The target is translation initiation factor IF-1.

Target sequence: MKGNRKRKRKDITRENTRQESLESTKDSAIRVPGIALESLPGNLFTVELTENGHKVVAYLAGKMMKHKIWVLPGDQVTVELSPYDLSRGRIIWRKPEK

Starting antibody Fv, with heavy and light chains each numbered sequentially: VH: QVQLQQSGAELVRPGASVTLSCKASGYTSTDPFIHWVKQTPVHGLEWIGTILPSFDKTAYNQKFKGKAILTAGKSSSTAYMELRSLTSEDSAVYYCTGTSDGVDYWGQGTLVTVSA VL: DVVMTQTPLSLPVSLGDQASISCRSSQSLDDGYGDNDLHWYLQKPGQSPNLLIYKASNRASGVPDRFSGSGSGTDFTLKISRVEAEDLGVYFCSQGSVLPITFGGGTKLEIK

In silico complex, binder last:
């Protein structure tokens, strides 16, 4: 009796999209698109930034964890970069599944 | 060793615009964040915005959106900040600052004086 | 925006004294990596700010070990175990947890 990670993920597209839209209109954060590559221990992820291929280590934003929005390899995400460390970031959005 | 060299002091009239520069040298691998900070006696240190030249990305403090425009020269390792529609409230020392390998570097500051 | 509140605003000392400066943030500065994105700077007279302490407790390169930082969450402290003349100036805390980056109002360390 093995857990199946293929079960359909919760889709809260309206809330997720509205949150991202509000934050993007502030222009107060540096946010870049990326692709999740792999999970790391401690709820971290390696993310490749799509604009230049740079790789960062990112964690899920607390709101995503609160709403049980999971990230898997291959997911398109938005990463908010750390102001003091370009190699670190926070995943604040995941592109919803169809 | 990283160094940030800022352009010289500016004396300007209200309503004009001015562009400040910040030339970076000594970075060994990747372009850093370049942050711009305003300092006045009344308000202390205020973050204006940040540019990541290699990503062509900027972020602004809402207080300075529309006042400041951040750009960078691709080949010159120089960040620029344009201050528009100057008023006496814009008189300040403006710093650029960046981080490389866990070490913060600050430019020497540029004094902007807005005077009729 | 995260509000950074520093106390005291002015801290007169004699050389050789211990000094302690407080910084309080309006929200937790704990990041998702187990660090606190709270940083301390010293601006000596006529100079740019220079980094002293990053991520609450780590001394920047070349900073003497008489400087120490502590705290987590919302309450942070910078201590100087034995004040020297080169330590005089204005101390600022700042947070880098999220943009906009915000600074404390400063603490002037001066000879009484």
């Amino acid at each position: 009796m093995k857990g199946n990670r293929k079960r359909k993920r919760k889709d809260i597209t309206r809330e997720n999209t509205r949150q991202e839209s509000l934050e993007s209109t502030k222009d107060s954060a540096i946010r870049v698109p990326g692709i999740a590559l792999e999970s790391l221990p401690g709820n971290l992820f390696t993310v490749e930034l799509t604009e230049n291929g740079h790789k960062v280590v990112a964690y899920l934003a607390g709101k995503m964890m609160k709403h049980k929005i999971w990230v898997l390899p291959g997911d398109q995400v938005t990463v908010e970069l750390s102001p003091y460390d370009l190699s670190r970031g926070r995943i604040i959005w995941r592109k919803p599944e169809k | 060793q990283v160094q940030l060299q800022q352009s010289g002091a500016e004396l300007v009239r209200p309503g004009a615009s001015v562009t400040l520069s910040c030339k970076a040298s000594g970075y060994t691998s990747t372009d850093p964040f370049i942050h711009w900070v305003k300092q006045t006696p009344v308000h202390g240190l205020e973050w204006i915005g940040t540019i990541l030249p290699s990503f062509d990305k900027t972020a602004y403090n809402q207080k300075f959106k529309g006042k400041a425009i951040l750009t960078a020269g691709k080949s010159s390792s120089t960040a620029y900040m344009e201050l528009r529609s100057l008023t006496s409230e814009d008189s300040a020392v403006y710093y650029c600052t960046g981080t490389s390998d866990g070490v913060d570097y600050w430019g020497q500051g540029t004094l902007v004086t807005v005077s009729a | 925006d995260v509000v950074m509140t520093q106390t005291p605003l002015s801290l007169p000392v004699s050389l050789g004294d211990q000094a302690s400066i407080s910084c309080r943030s309006s929200q937790s500065l704990d990041d998702g990596y187990g660090d606190n994105d709270l940083h301390w700077y010293l601006q000596k007279p006529g100079q740019s700010p220079n980094l002293l302490i990053y991520k609450a407790s780590n001394r920047a390169s070349g900073v003497p070990d008489r400087f120490s930082g502590s705290g987590s969450g919302t309450d942070f402290t910078l201590k100087i175990s034995r004040v020297e003349a080169e330590d005089l100036g204005v101390y600022f805390c700042s947070q880098g947890s999220v943009l906009p980056i915000t600074f404390g109002g400063g603490t002037k360390l001066e000879i009484k």

All structures and binding changes here are computed predictions, not experimental observations.

Does valine in place of light Gly96, with phenylalanine in place of light Ser97, leave affinity intact?

Prediction: No, affinity increases, and this variant becomes the incumbent, the best design so far. Glycine only grazes target Tyr84, whereas valine packs against it. Phenylalanine stays at the fringe, near target Tyr59 and Pro83. Tyr84 also trades a hydrogen bond with light Ser94 for one with the heavy Gly102 backbone, and gains packing from heavy Asp104. Better enclosure of its ring may explain the gain, though neither edit is tested alone.

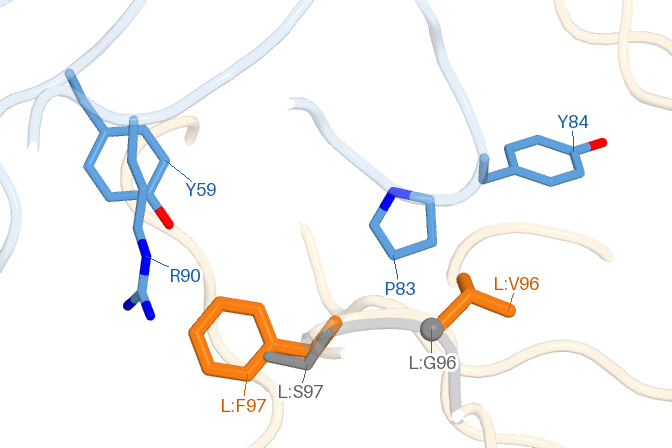
Light Val96 and Phe97 (orange) and the residues they replace (gray), with target Tyr59, Pro83 and Tyr84 (blue). In every panel, a dashed line is a polar contact in that particular model; the text goes by what most predictions agree on, which may be fewer bonds.

Evaluate serine in place of heavy Phe33 and leucine in place of heavy Lys57: better binder, worse binder, or equivalent?

Prediction: A far worse binder, so the incumbent stays. Heavy Phe33 lies against target Ile30, Leu81, Ser82, Pro83 and Leu86, and heavy Lys57 against target Ile30 and Val32. The variant cannot be placed reliably, so its contacts are unknown, and either edit or both could be responsible.

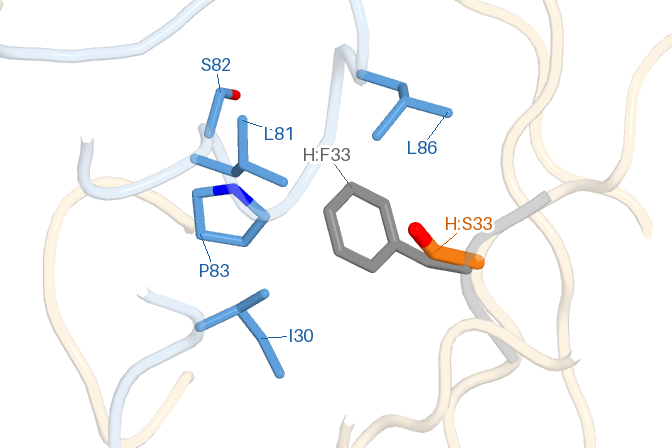
Serine in place of heavy Phe33, overlaid on the incumbent's pose, with target Ile30, Pro83 and Leu86.

Does alanine in place of heavy Thr99 render the antibody less effective at binding?

Prediction: No, more effective, and the edit is kept. Both side chains touch target Tyr84. With alanine, heavy His35 also reaches that tyrosine, and heavy Asp101 forms a backbone-to-backbone hydrogen bond with it. The smaller side chain probably lets Tyr84 settle more closely against CDR-H3.

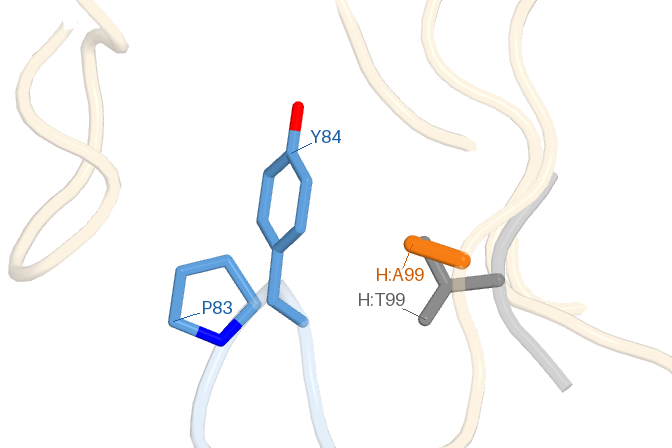
Alanine in place of heavy Thr99, with target Pro83 and Tyr84.

Is affinity intact with tryptophan in place of Asp31, lysine in place of Phe33, valine in place of His35 and arginine in place of Asp101, all in the heavy chain?

Prediction: No, affinity drops sharply, and the edits are discarded. In the incumbent, heavy Phe33 and His35 press against target Pro83 and Tyr84, while heavy His35 and Asp101 hydrogen-bond to that loop's backbone. No dependable binding arrangement emerges for the variant. Disturbing several supports of one loop may be too much.

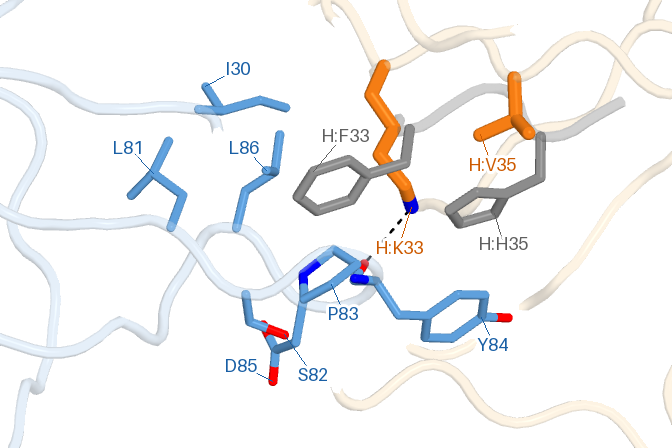
Lysine in place of heavy Phe33 and valine in place of heavy His35, with target Ile30, Pro83 and Tyr84.

Evaluate valine in place of heavy Phe55 and glutamine in place of heavy Gly102: better, worse, or equivalent?

Prediction: A worse binder, so the incumbent stands. Valine keeps contact with target Val32 and Asn52 but lacks the ring's reach to Leu49, His54 and Leu86. Glutamine loses glycine's backbone hydrogen bond to target Tyr84, and those from heavy Asp101 and Asp104 go too. Either set of losses could matter.

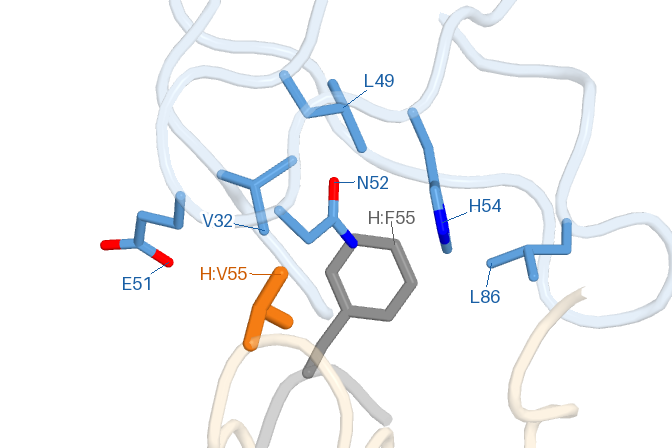
Valine in place of heavy Phe55, with target Val32, Leu49, Asn52 and Leu86.

Is binding less effective with asparagine in place of heavy Phe33, serine in place of heavy Phe55, tyrosine in place of heavy Asp104 and glutamate in place of light Tyr33?

Prediction: Yes, far less effective, and nothing is kept. Three aromatic rings that cover largely hydrophobic target surface give way to smaller polar groups, and an aspartate that hydrogen-bonds to target Tyr84 is removed. Lost packing is a plausible cause, but the variant's position is too uncertain to tell.

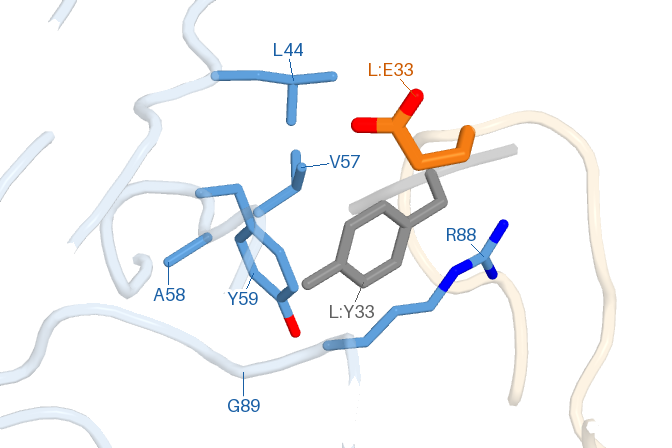
Glutamate in place of light Tyr33, overlaid on the incumbent's pose, with target Leu44, Val57, Tyr59 and Arg88.

Does phenylalanine in place of heavy Ala99, with histidine in place of heavy Asp101, leave affinity intact?

Prediction: No, affinity drops, and the incumbent remains. Phenylalanine still meets target Tyr84, but histidine makes no lasting contact. Tyr84 loses its hydrogen bonds to heavy positions 101, 102 and 104, along with packing from heavy His35. The added bulk may push it out of position.

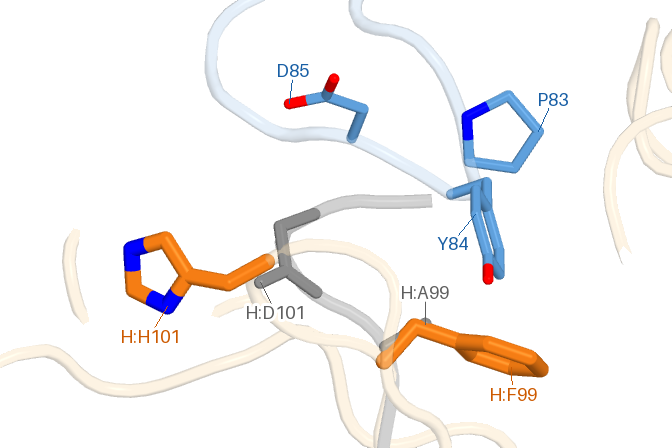
Heavy Phe99 and His101 in place of alanine and aspartate, with target Pro83, Tyr84 and Asp85.

Evaluate leucine in place of heavy Ala99 and tyrosine in place of heavy Asp101: better, worse, or equivalent?

Prediction: A worse binder, also set aside. Leucine maintains contact with target Tyr84, but the new tyrosine merely brushes it and loses aspartate's backbone bond. Heavy His35 again loses its packing on Tyr84. Other hydrogen bonds form from the CDR-H3 backbone, apparently without making up for the disturbed fit.

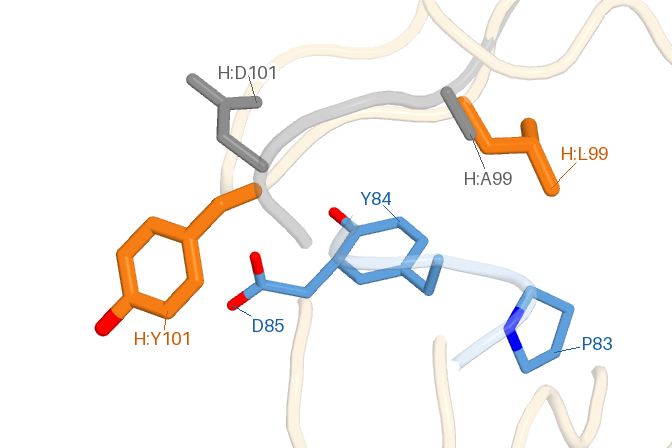
Heavy Leu99 and Tyr101 in place of alanine and aspartate, with target Pro83, Tyr84 and Asp85.

Does serine in place of heavy Phe33, with phenylalanine in place of light Tyr33, render binding less effective?

Prediction: No, more effective, and both edits carry forward. Serine exchanges broad packing for a hydrogen bond to the target Pro83 backbone. Light Phe33, lacking a hydroxyl, gives up bonds to the backbone of target Val57 and Gly89, but still covers Leu44, Val57, Tyr59 and Arg88 and adds Ala58. The contacts do not establish which edit helps. Since serine is tolerated here, suspicion for its earlier failure shifts toward the accompanying heavy Leu57, although the surrounding design also differs.

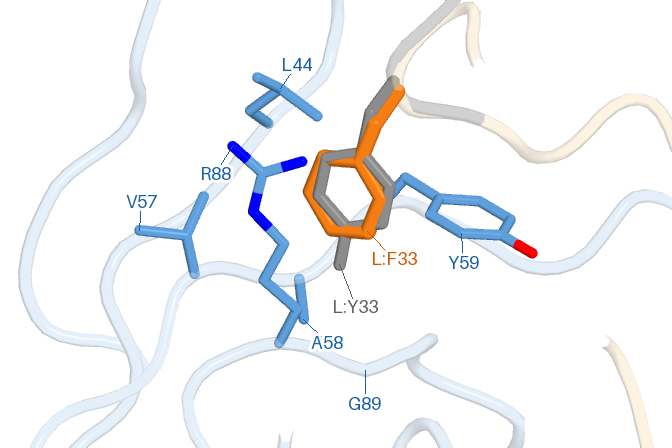
Phenylalanine in place of light Tyr33, with target Leu44, Val57, Ala58, Tyr59 and Arg88.

Is affinity intact with valine in place of Pro32, alanine in place of Leu52, arginine in place of Lys57 and lysine in place of Asp101, all in the heavy chain?

Prediction: No, affinity actually increases, making this the incumbent. Where heavy Lys57 only skims the surface, arginine lies against target Ile30 and Val32, hydrogen-bonds to the Arg31 backbone and forms a salt bridge with Glu51. Heavy Lys101 preserves the backbone bond to target Tyr84 while removing a negative charge beside Asp85. Heavy Val32 and Ala52 scarcely reach the target, so leucine's packing on target Ile30 and Leu86 is lost. The two basic residues offer the likeliest explanation, but no edit is isolated.

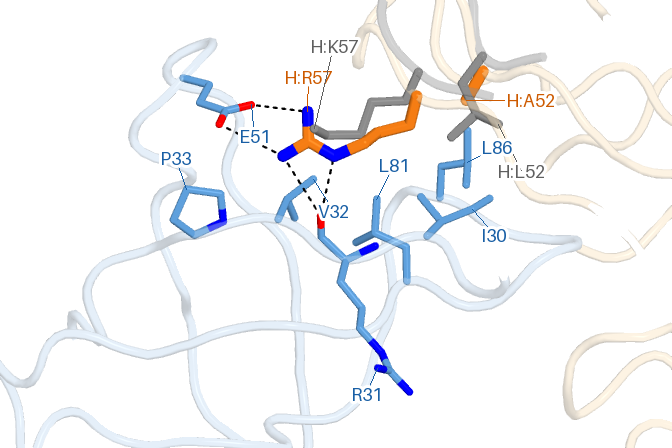
Arginine in place of heavy Lys57 and alanine in place of heavy Leu52, with target Ile30, Arg31, Val32 and Glu51.

Evaluate glutamine in place of heavy Ala59, methionine in place of heavy Ala99, leucine in place of heavy Lys101 and leucine in place of light Val96: better, worse, or equivalent?

Prediction: A far worse binder, and the incumbent holds. Heavy Gln59 still contacts target Ser28 and Ala29, and heavy Met99 and light Leu96 still contact target Tyr84. Heavy Leu101, however, loses the backbone bond to Tyr84, and packing on target Ile30 and Val32 thins. Crowding around the tyrosine may contribute, though the contacts do not fully explain so large a drop.

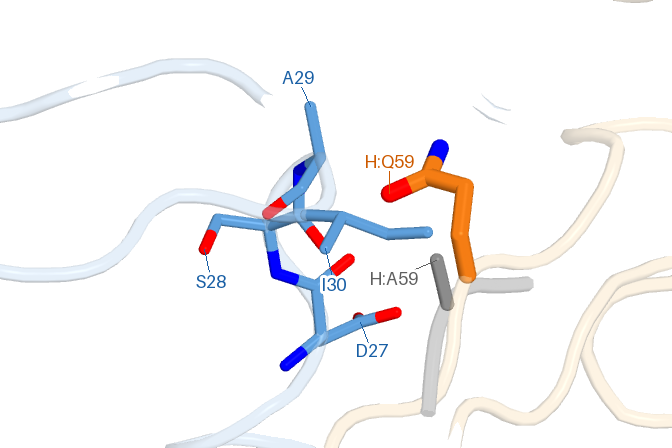
Glutamine in place of heavy Ala59, with target Asp27, Ser28, Ala29 and Ile30.

Does proline in place of light Phe33 render binding less effective?

Prediction: Yes, less effective, so phenylalanine stays. Its ring spans target Leu44, Val57, Tyr59, Arg88 and Gly89, whereas proline reaches only Tyr59. The salt bridge between light Asp35 and target Arg88 also disappears. This patch seems to need a broad, flat side chain.

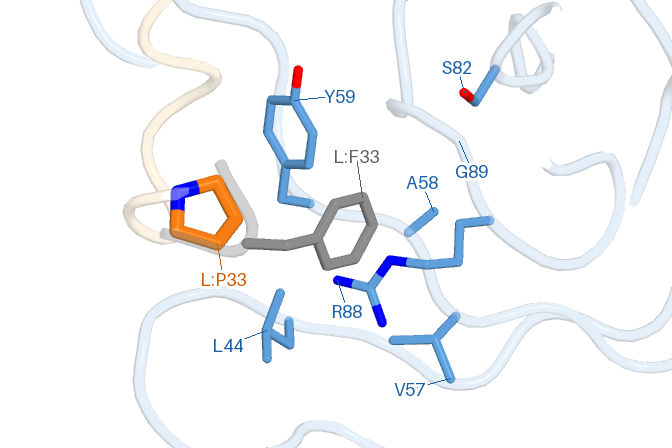
Proline in place of light Phe33, with target Leu44, Val57, Tyr59 and Arg88.

Does phenylalanine in place of heavy Ala52, with methionine in place of light Leu99, leave affinity intact?

Prediction: No, affinity drops, and neither edit is kept. Phenylalanine adds packing on target Ile30, Leu81 and Leu86, and methionine extends leucine's contacts to target Ser28 and Ile30. Meanwhile, heavy Ser33 loses target Leu86 and heavy Thr50 loses target Ile30. The larger side chains may gain their contacts by displacing well-placed neighbors.

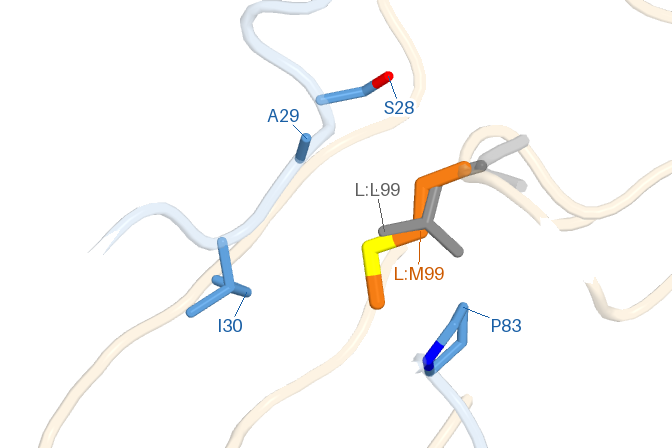
Methionine in place of light Leu99, with target Ser28, Ala29, Ile30 and Pro83.

Evaluate leucine in place of heavy Phe55 and phenylalanine in place of heavy Gly102: better, worse, or equivalent?

Prediction: About equivalent, so the incumbent is unchanged. Leucine retains target Leu86 but lets go of Leu49 and Leu81. Heavy Phe102 keeps the backbone bond to target Tyr84 and packs against it, Asp85 and Arg88. Heavy Lys101 gains a salt bridge to target Asp85 and a hydrogen bond to Ser87. The gains and losses may cancel.

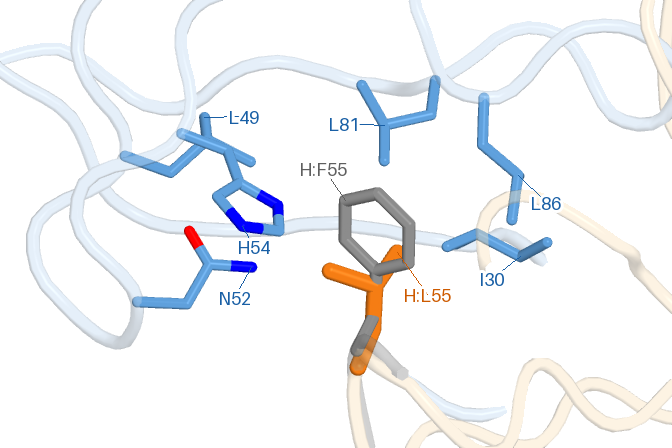
Leucine in place of heavy Phe55, with target Leu49, Leu81 and Leu86.

Does tyrosine in place of heavy Ala99, with glutamine in place of light Asp35, render binding less effective?

Prediction: Yes, less effective, and both edits are dropped. Neutral glutamine cannot sustain the salt bridge to target Arg88. The new tyrosine touches target Tyr84 as alanine does, but Tyr84 loses hydrogen bonds to heavy Lys101 and Asp104. Crowding, the lost charge pair or both may be responsible.

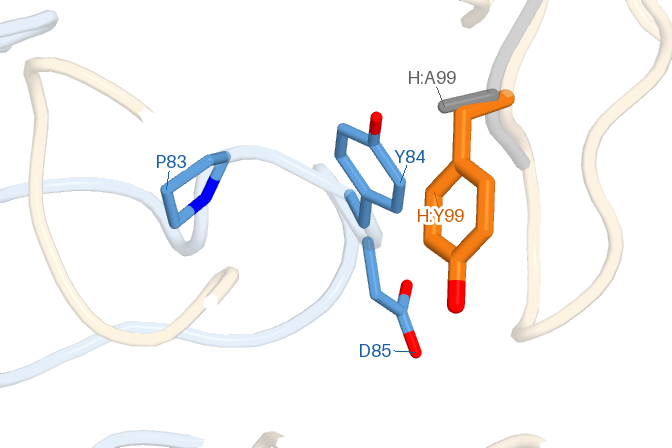
Tyrosine in place of heavy Ala99, with target Pro83, Tyr84 and Asp85.

Does threonine in place of light Ile101 leave affinity intact?

Prediction: Yes, affinity is essentially intact, and the incumbent keeps isoleucine. Threonine makes only glancing contact with target Tyr84, where isoleucine packs, and the hydrogen bond from heavy Asp104 is lost. Those two contacts appear dispensable here.

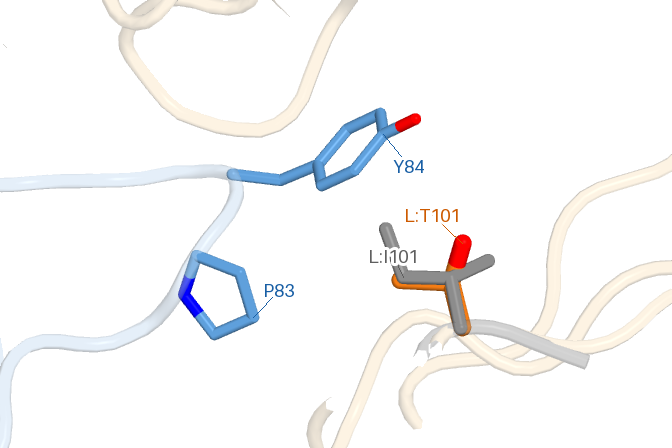
Threonine in place of light Ile101, with target Pro83 and Tyr84.

The best design overall is the tenth variant, predicted to bind far better than the start and with a confidently modelled interface. It carries heavy Val32, Ser33, Ala52, Arg57, Ala99 and Lys101, with light Phe33, Val96 and Phe97.

Final sequence: VH: QVQLQQSGAELVRPGASVTLSCKASGYTSTDVSIHWVKQTPVHGLEWIGTIAPSFDRTAYNQKFKGKAILTAGKSSSTAYMELRSLTSEDSAVYYCTGASKGVDYWGQGTLVTVSA VL: DVVMTQTPLSLPVSLGDQASISCRSSQSLDDGFGDNDLHWYLQKPGQSPNLLIYKASNRASGVPDRFSGSGSGTDFTLKISRVEAEDLGVYFCSQVFVLPITFGGGTKLEIK

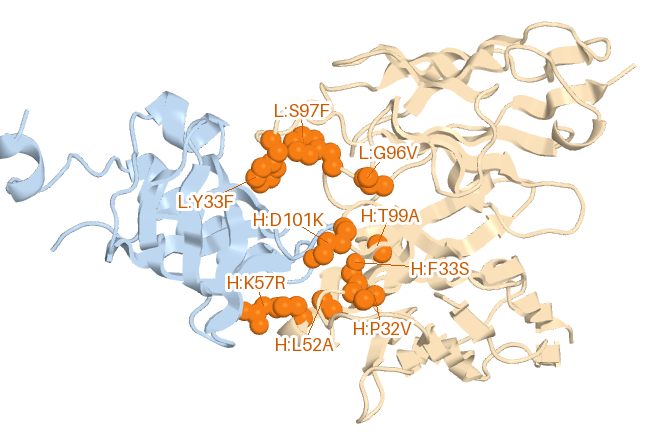
The final complex, with the target pale blue, the antibody pale orange and side chains that differ from the start as orange spheres.

The predictions favor a close fit around target Pro83 and Tyr84. Heavy Ser33 and His35 hydrogen-bond to the backbone of the proline, the backbones of heavy 101 and 102 pair with that of the tyrosine, and light Val96 supplies compact hydrophobic packing. Heavy 99 does best small: alanine improves on threonine, and every bulkier replacement fares worse, though always alongside other edits. At heavy 101, lysine keeps the backbone bond and suits the nearby target Asp85.

Around that center, the predictions favor an aromatic ring at light 33 over target Leu44, Val57 and Tyr59, and a large hydrophobic side chain at heavy 55 near target Leu49 and Leu86. They also appear to favor complementary charges, with heavy Arg57 facing target Glu51 and light Asp35 facing target Arg88, although the evidence for these and for heavy 55 comes from combined edits.

The changes to avoid are those that crowd target Tyr84, break its backbone hydrogen bonds or strip several aromatic contacts at once. Extra contact from a larger side chain does not by itself mean better predicted binding.